# Tuning a nanobody against a Paenibacillus LytTR family protein

The target is a LytTR family DNA-binding domain-containing protein from an unclassified Paenibacillus.

Target sequence: MDHIVVTNDIHATGGLILVKVDEILYFKSRMEKMHIKIVTSTADFDAMGSIKYWIDMMNNSGHRFKLIDRGTVVNVSKIAGINEREKTLMFAGRNTGNECTIAFHRYRQVRDELLELNNRICVI

Starting nanobody, numbered sequentially like the target: EVQLVESGGGLVQAGESLRLSCAASGSISSNGTMGWYRQPPGKQREGVAAINSDGTTVYAESVKGRFAISKANAKNTVYLQMNSLRPEDTAVYYCKVRLGTLDYWGQGTQVTVSS

Here is the predicted structure of the unmutated complex.
């Protein structure tokens, strides 16, 4: 079971926190350069690094993370659904609003890739 | 090949409940997803709710907290419990089954909610 080391804010005031990769829903680049927000079903965390670094690390470790928009990367196995009208991803147990919107100009390509990678995704 | 038969539609007053059923005939793989769509009068068809093979559900925002989708795998049947119905829920409701890349649609059942 893979874990990552994160913290609870960009200033690392909460120290070391371990998060299981299987609990990660998505991560996003933050306004602060070289920081990412890591979103799980229960809480948000922070870590240092670029989106490219984190995608490569996760996928080279046998996980499936996919860029869906500039700065938004999702854990494909955690996607519960796609709302076709809104072009948004949905996750069980957490309302993510519009945080996981697929880039409109790449919508069909990304949607089809996600469905190929995870055949349990519901489309509504 | 899959054939779908919806039932349970009708005319009700606002605030009442209905339960829709969709029975699938034929072979449904354990990896299929099942769902409900609706087409309000004069509008495009829209997704309402879906459930996948492991029981994970998703809902359109307009129906969250009021509608509940469920399934009985032994009967190849999906249900939509519709509570606290509103006039804007008036539509023809369609069952859909997705197997791989193939979509199968029912013929629809009318739900009319009067104020």
């Amino acid at each position: 079971m893979d874990h990552i080391v994160v913290t609870n804010d960009i200033h690392a005031t909460g120290g070391l926190i371990l998060v299981k990769v299987d609990e990660i829903l998505y991560f996003k680049s933050r306004m602060e350069k070289m920081h990412i927000k890591i979103v799980t079903s229960t809480a948000d965390f922070d870590a240092m690094g670029s989106i490219k670094y984190w995608i490569d690390m996760m996928n080279n470790s046998g996980h499936r993370f996919k860029l869906i928009d500039r700065g938004t990367v999702v854990n494909v196995s955690k996607i519960a659904g796609i709302n076709e009208r809104e072009k948004t991803l949905m996750f069980a147990g957490r309302n993510t609003g519009n945080e996981c919107t697929i880039a409109f100009h790449r919508y069909r390509q990304v949607r089809d890739e996600l469905l190929e990678l995870n055949n349990r995704i519901c489309v509504i | 090949e899959v054939q779908l038969v919806e039932s349970g539609g009708g005319l009700v007053q606002a605030g009442e409940s209905l339960r829709l059923s969709c029975a699938a005939s034929g072979s449904i793989s354990s990896n299929g997803t099942m769902g409900w769509y609706r087409q309000p009068p004069g509008k495009q068809r829209e997704g309402v709710a879906a459930i996948n093979s492991d029981g994970t559900t998703v809902y359109a925002e307009s129906v969250k907290g009021r509608f509940a989708i469920s399934k009985a795998n032994a009967k190849n049947t999906v249900y939509l419990q519709m509570n606290s119905l509103r006039p804007e829920d008036t539509a023809v409701y369609y069952c859909k089954v997705r197997l791989g890349t193939l979509d199968y649609w029912g013929q629809g059942t009318q739900v009319t909610v009067s104020s």

All structures and outcomes here are computed predictions about the interface, not measurements.

## 1. Asn52 to Phe, Ser53 to Arg, Thr56 to Asn, Arg98 to Lys

With these changes in CDR2 and CDR3, the predicted interaction suffers greatly. In the starting design, our first incumbent, Asn52 hydrogen-bonds to the backbone of target Arg120 and lies against that residue and Cys122. Ser53 grazes target Arg120, Thr56 rests on target Ala80, and Arg98 sits near the like-charged target Arg111.

The mutant cannot be placed reliably. Phe cannot make Asn's hydrogen bond, and Arg53 could repel target Arg120, but the changes cannot be judged separately.

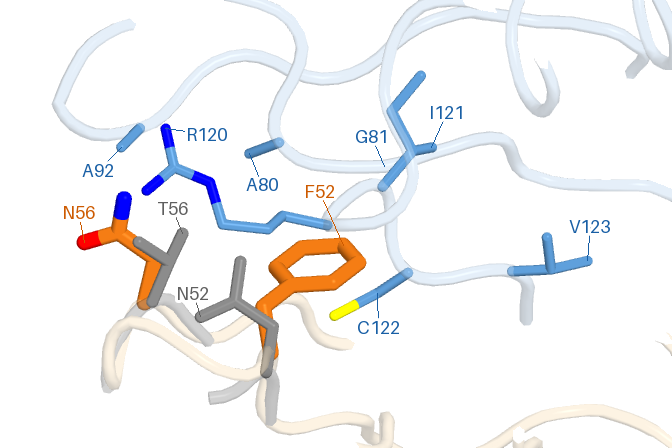
Asn52 to Phe and Thr56 to Asn, overlaid on the earlier pose near target Ala80, Arg120 and Cys122, with old side chains gray, new ones orange and target residues blue. Each close-up shows one of several predicted models, with close polar atoms joined by dashes; the text follows the consensus of the predictions, so the two can differ.

## 2. Asn52 to Tyr

This CDR2 change is predicted to be highly unfavorable for binding. No dependable pose emerges, and this time a single residue is responsible. A compact amide can tuck against target Arg120 and Cys122 while bonding to the backbone, whereas an aromatic ring probably needs too much room.

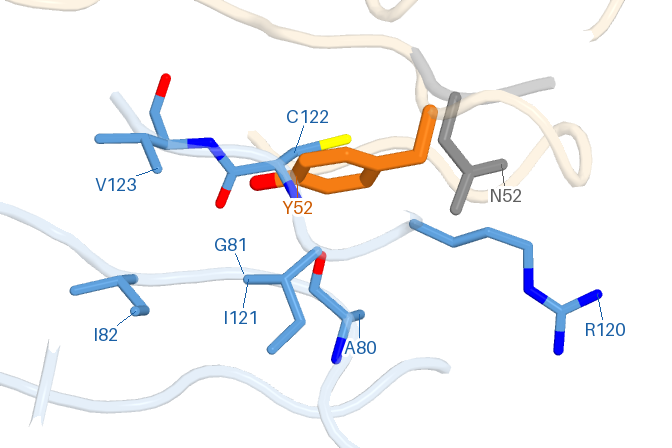
Asn52 to Tyr, overlaid on the earlier pose near target Arg120, Ile121 and Cys122.

## 3. Thr33 to Val

Bearing this CDR1 change, the nanobody is predicted to bind more strongly. Thr33 only brushes target residues Asn119 through Cys122, while Val33 settles against Arg120 and Cys122. Swapping a hydroxyl for a methyl keeps the shape and probably better suits the cysteine and the arginine's hydrocarbon stem. The binder's Arg98 also gains hydrogen bonds to the backbone of target Asn119 and Ile121. This mutant becomes the incumbent.

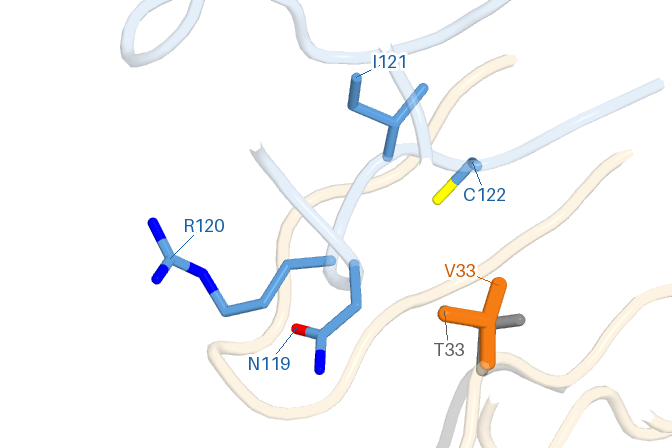
Thr33 to Val beside target Asn119, Arg120, Ile121 and Cys122.

## 4. Ile51 to Phe, Asp54 to Gln, Thr56 to Leu, Tyr59 to His

This CDR2 mutant looks, in the prediction, like a worse binder than the incumbent. Gln54 touches target Arg120 but cannot keep Asp54's salt bridge to it, and the binder's Asn52 slips off target Cys122. Leu56 rests on target Ala80 as Thr did, while positions 51 and 59 stay peripheral. The lost contacts may explain the decline, though no single change can be blamed.

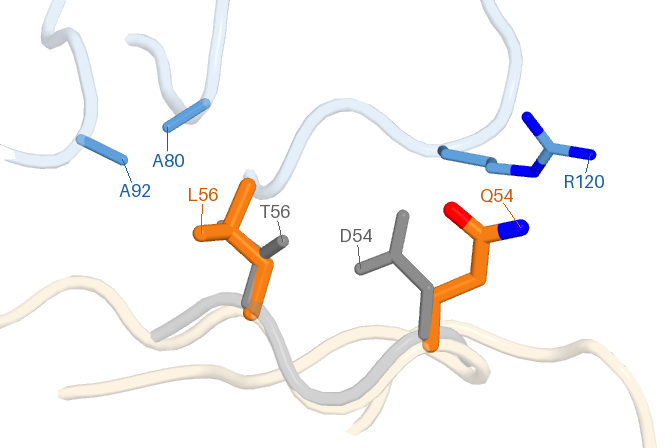
Thr56 to Leu and Asp54 to Gln with target Ala80, Ala92 and Arg120.

## 5. Asp54 to Trp

The modelled interaction suffers badly from this CDR2 change. Trp54 lies against target Arg120 in place of the salt bridge. Elsewhere, the binder's Val33 loses touch with that arginine, and Arg98 loses its hydrogen bonds to target Asn119 and Ile121. The bulky ring seems to unsettle the fit along this whole target loop, so charge may be only part of the story.

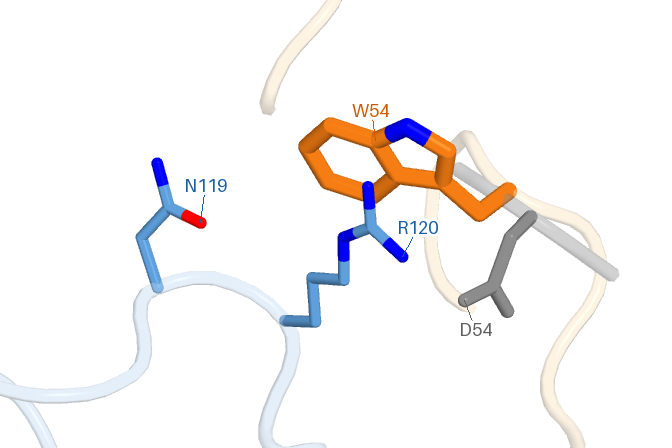
Asp54 to Trp near target Asn119 and Arg120.

## 6. Tyr59 to Phe

This change at the end of CDR2 is predicted to be about neutral for binding. Either ring only skims target Met90 and Ile124, so the hydroxyl apparently contributes little. The incumbent keeps Tyr59.

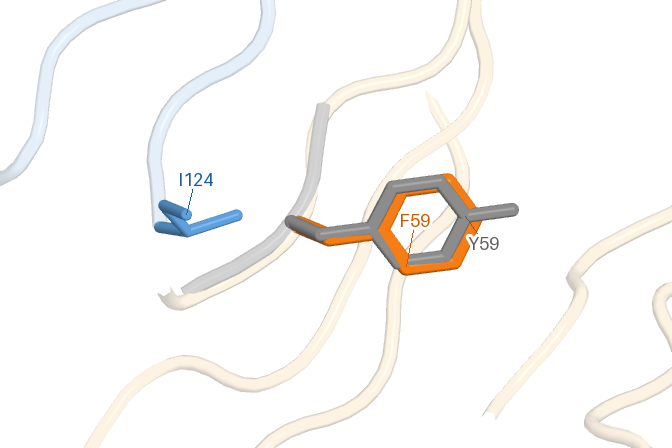
Tyr59 to Phe near target Ile124.

## 7. Ile51 to Val, Asp54 to Asn, Lys96 to Phe, Arg98 to Tyr

Bearing these CDR2 and CDR3 changes, the nanobody is expected to bind far less strongly. Tyr98 gives up Arg's hydrogen bonds to the target backbone and hardly reaches target Val123. The binder's Tyr37 loses its bond to that valine's backbone, and Val33 comes off target Arg120. Positions 51 and 96 remain marginal.

Asn54 and Ser53 both hydrogen-bond to target Arg120, which apparently cannot make up for losing the salt bridge and the backbone bonds.

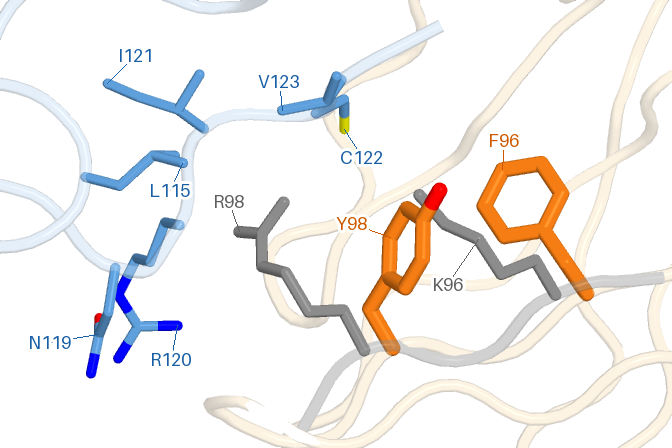
Arg98 to Tyr and Lys96 to Phe near target Leu115 and Asn119 through Val123.

## 8. Asn52 to Tyr, alongside Val33

This CDR2 mutant is predicted to be a far worse binder than the incumbent. Once again, replacing the Asn that bonds to the backbone of target Arg120 leaves no trustworthy pose. Better packing from the binder's Val33 does not rescue the ring.

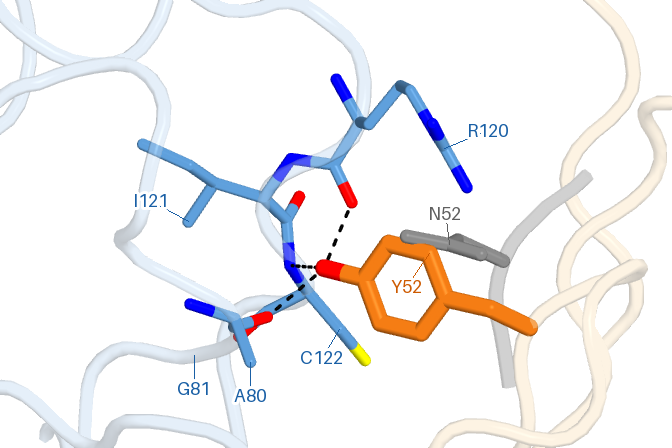
Asn52 to Tyr near target Ala80, Gly81, Arg120 and Cys122.

## 9. Ala50 to Phe, Asn52 to Phe, Val58 to Leu, Arg98 to Ser

The computed interaction suffers severely with these CDR2 and CDR3 changes. In the incumbent, Ala50 and Asn52 lie on target Cys122, and Val58 nestles among target Ala80, Met90, Cys122 and Ile124. Enlarging them together plausibly overcrowds this surface, while Ser98 is probably too short for Arg's backbone bonds. The mutant's position is too uncertain to check either idea.

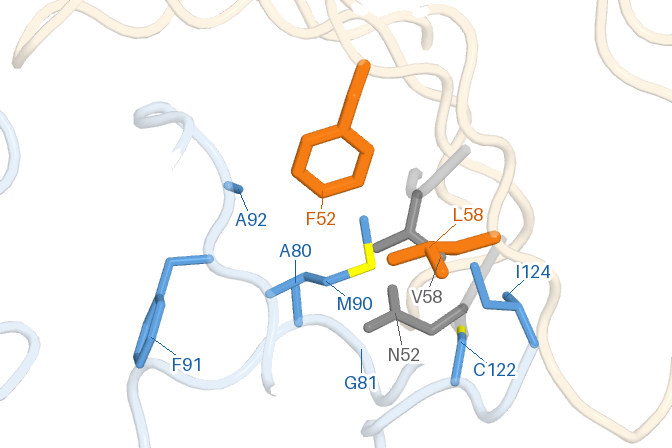
Val58 to Leu and Asn52 to Phe near target Ala80, Met90, Cys122 and Ile124.

## 10. Asp54 to Leu, Gly55 to Leu, Arg98 to Gln, Leu102 to Arg

Together, these CDR2 and CDR3 changes are roughly neutral for predicted binding. Leu54 trades the salt bridge for packing on target Arg120. Gln98 keeps the backbone bond to target Ile121, exchanges the one to Asn119 for one to Val123, and leans on that valine. Positions 55 and 102 make no lasting contact before or after, and the binder's Thr56 leaves target Ala80.

Gains and losses seem to cancel, so the Asp54 salt bridge is apparently replaceable. The incumbent stays.

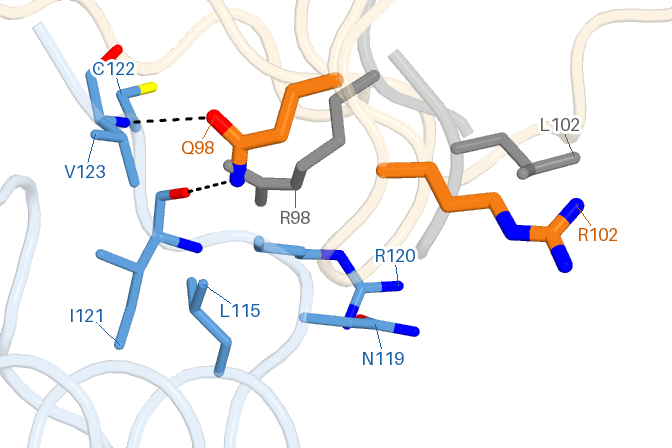
Arg98 to Gln and Leu102 to Arg with target Leu115, Asn119, Ile121 and Val123.

## 11. Val33 to Ile, Ala50 to Gly, Val58 to Phe, Tyr59 to Leu

With these CDR1 and CDR2 changes, the nanobody is predicted to bind much less strongly. It finds no convincing pose. Val33, Ala50 and Val58 all meet target Cys122 in the incumbent, with Tyr59 at the fringe. Gly removes a packing methyl while Ile and Phe add bulk, so a poor fit around the cysteine is a reasonable guess.

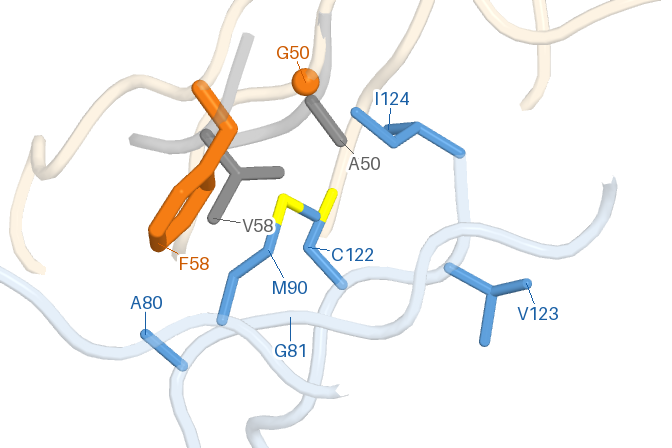
Val58 to Phe and Ala50 to Gly near target Ala80, Met90, Cys122 and Ile124.

## 12. Val58 to Trp

This CDR2 mutant looks like a much worse binder than the incumbent in the model. Valine fits the hydrophobic patch of target Ala80, Met90, Cys122 and Ile124, but with Trp no reliable complex is predicted. Both residues are hydrophobic, which points to size and shape as the problem. The Leu and Phe mutants agree, although they carry other changes too.

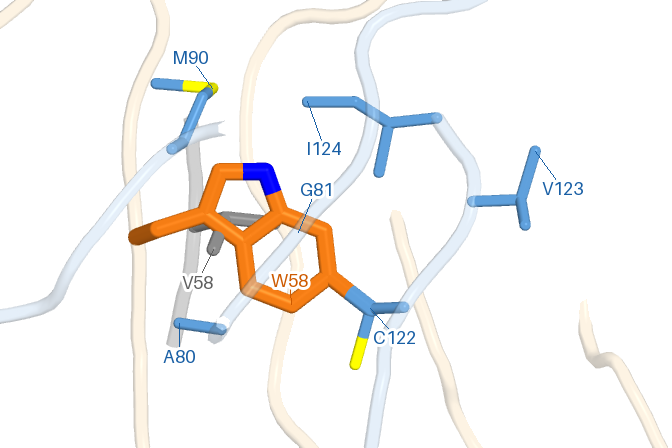
Val58 to Trp near target Ala80, Met90, Cys122 and Ile124.

## 13. Asn31 to Thr, Ser53 to Asp, Asp54 to Leu, Arg98 to Gln

The predicted interaction benefits from these changes across the CDRs. Where Ser53 only grazed target Arg120, Asp53 packs against it and forms a salt bridge, taking over that role as Leu54 switches to packing. Gln98 again bonds to the backbone of target Ile121 and Val123, and Thr31 comes just within reach of target Asn119 and Arg120.

Further contacts appear: the binder's Lys96 bonds to the backbone of target Val123, Thr101 rests on target Asp112, and the backbone of framework Arg45 bonds to target Arg85.

Mutant 10 also has Leu54 and Gln98 yet shows no gain. The relocated salt bridge is a tempting explanation, but the two mutants also differ at positions 31, 55 and 102. All four changes pass into the new incumbent.

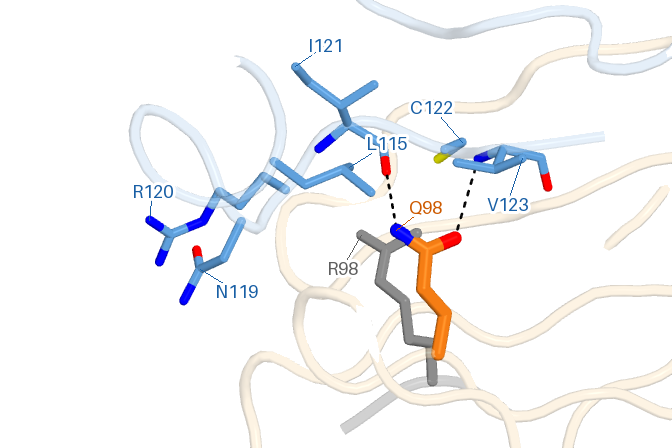
Arg98 to Gln beside target Asn119, Ile121 and Val123.

## 14. Asn52 to Lys, Leu54 to Val, Tyr59 to Lys, Gly100 to Ser

This set of CDR2 and CDR3 changes is computed to be very unfavorable for binding. The pose becomes uncertain. Lys52 replaces the backbone-bonding Asn with a long, positive side chain beside target Arg120, making it the leading suspect. However, Val54 also shortens a side chain lying on that arginine, and effects from the peripheral positions 59 and 100 cannot be excluded.

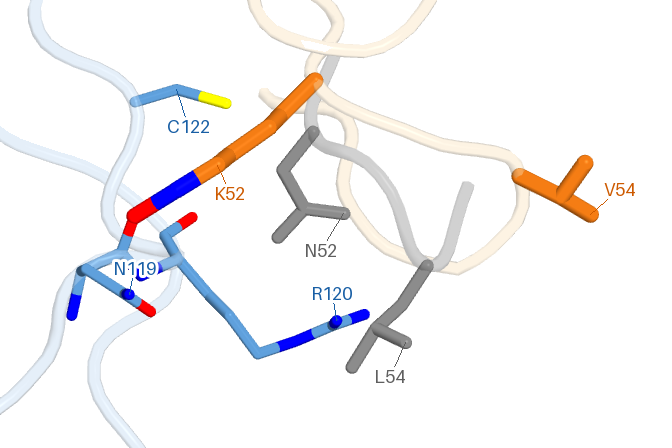
Asn52 to Lys and Leu54 to Val near target Asn119, Arg120 and Cys122.

## 15. Thr56 to Val

Bearing this CDR2 change, the nanobody binds with essentially unchanged predicted strength. Val56 packs on target Ala80, which Thr56 now only brushes, but the backbones of framework Gln44 and Arg45 lose their hydrogen bonds to target Arg85. The swap that helps at position 33 brings no net gain here, and Thr56 stays.

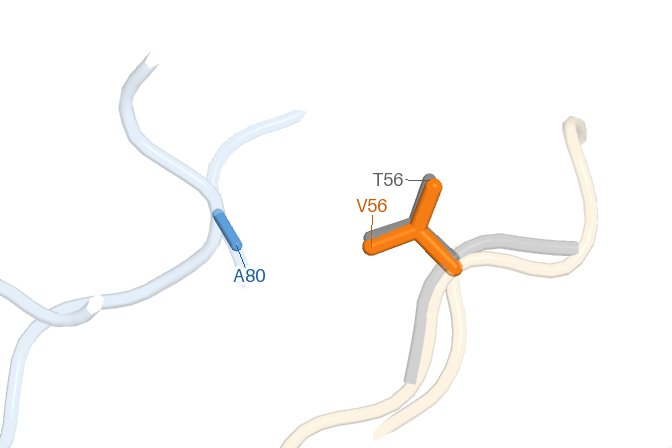
Thr56 to Val beside target Ala80.

## 16. Ile51 to Tyr, Leu54 to Met, Val58 to Tyr, Lys96 to Ile

This CDR2 and CDR3 mutant is modelled as a far worse binder than the incumbent. It cannot be positioned with confidence. Tyr58 puts another large ring where valine fits against target Met90 and its neighbors, and Ile96 cannot make Lys's hydrogen bond to target Val123. Either could be costly, and the roles of Tyr51 near target Cys122 and Met54 near target Arg120 remain unresolved.

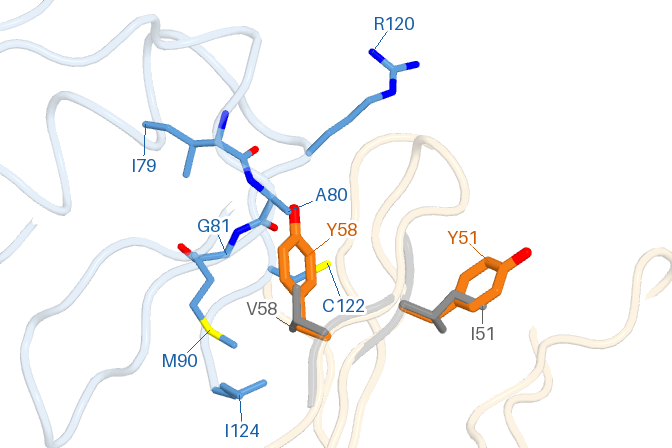
Val58 to Tyr and Ile51 to Tyr, overlaid on the earlier pose near target Ala80, Met90, Cys122 and Ile124.

## 17. Val33 to Ile, Leu54 to Pro, Val58 to Pro, Gly100 to Lys

The expected interaction suffers heavily from these changes across the CDRs. Ile33 and Pro54 keep their predecessors' contacts, and Lys100 forms a salt bridge with target Glu116 that Gly could not. However, Pro58 no longer reaches target Ala80, the binder's Asn52 stops packing on target Arg120, and the framework backbone bonds to target Arg85 disappear. Prolines restrict the backbone and may distort CDR2, at a cost the new salt bridge does not cover.

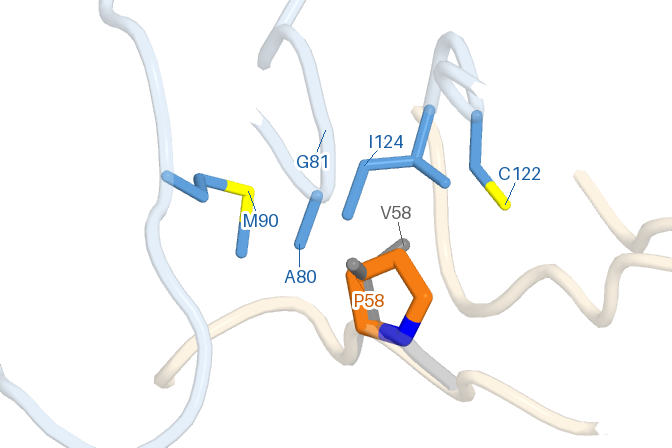
Val58 to Pro among target Ala80, Gly81, Met90, Cys122 and Ile124.

## 18. Ile28 to Val

This CDR1 change is close to neutral for computed binding. Neither side chain holds a contact with the target. The backbone bond from the binder's Arg45 to target Arg85 drops out with no evident penalty, and the incumbent keeps Ile28.

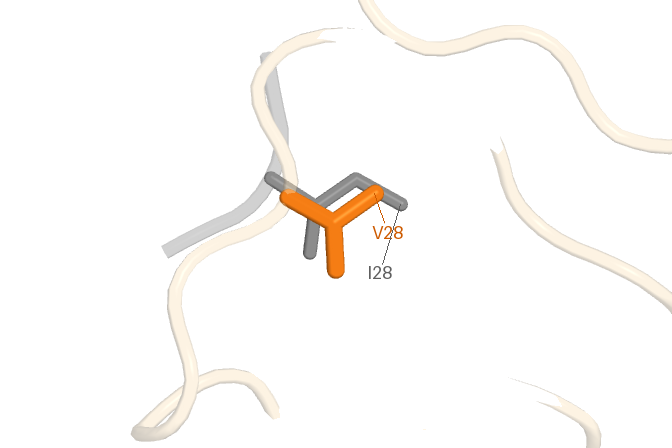
Ile28 to Val, with no target residue close enough to be drawn.

## 19. Lys96 to Met

With this CDR3 change, the nanobody is predicted to bind less strongly. Met is similar in length to Lys but lacks the amino group that bonds to the backbone of target Val123, and it hardly touches that residue. The bonds from framework Gln44 and Arg45 to target Arg85 also vanish. Since mutant 15 loses those without a clear penalty, the missing amino group is the likelier cause.

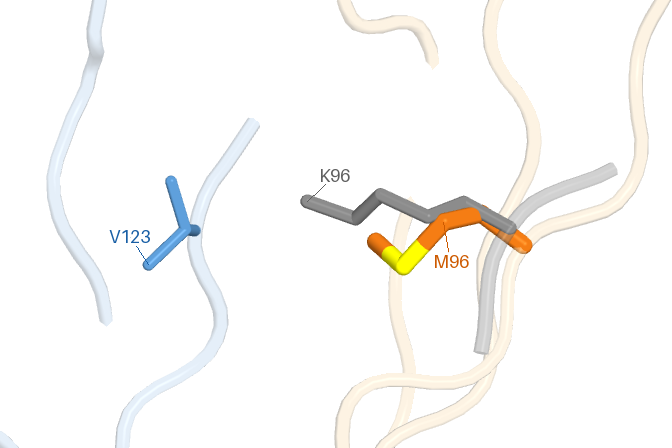
Lys96 to Met near target Val123.

## The resulting design and what this target wants

The best design is mutant 13, which has a confidently modelled interface and is predicted to bind better than the start. It carries Asn31 to Thr, Thr33 to Val, Ser53 to Asp, Asp54 to Leu and Arg98 to Gln.

Final sequence: EVQLVESGGGLVQAGESLRLSCAASGSISSTGVMGWYRQPPGKQREGVAAINDLGTTVYAESVKGRFAISKANAKNTVYLQMNSLRPEDTAVYYCKVQLGTLDYWGQGTQVTVSS

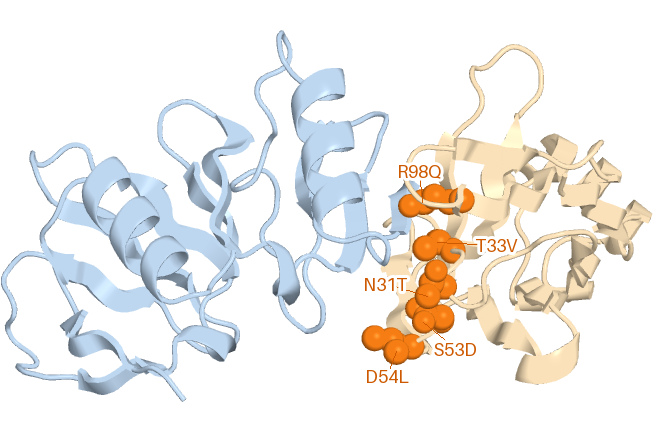
The final complex, with the target pale blue, the nanobody pale orange and the side chains that differ from the start as orange spheres.

The predictions favor a binder that follows the target's C-terminal loop and strand, from Arg120 to Ile124, with compact side chains. Binder Val33 and Ala50 cover target Cys122, and Val58 fits the patch that the cysteine forms with Ala80, Met90 and Ile124. Only Val33 shows a predicted gain as a lone change.

They also favor polar groups that reach the target's backbone: binder Asn52 at Arg120, Gln98 at Ile121 and Val123, and Lys96 and Tyr37 at Val123. Target Arg120 suits an acid with nonpolar packing alongside, supplied by binder Asp53 and Leu54, though these are only tested in combination. Binder Glu46 pairs with target Arg85, and Thr101 rests on target Asp112 and Leu115.

The predictions argue against large aromatic rings at binder positions 52, 54 and 58, against removing the amino group at 96, and more tentatively against prolines in CDR2. Conservative changes at positions 28, 56 and 59 are tolerated but offer no predicted gain.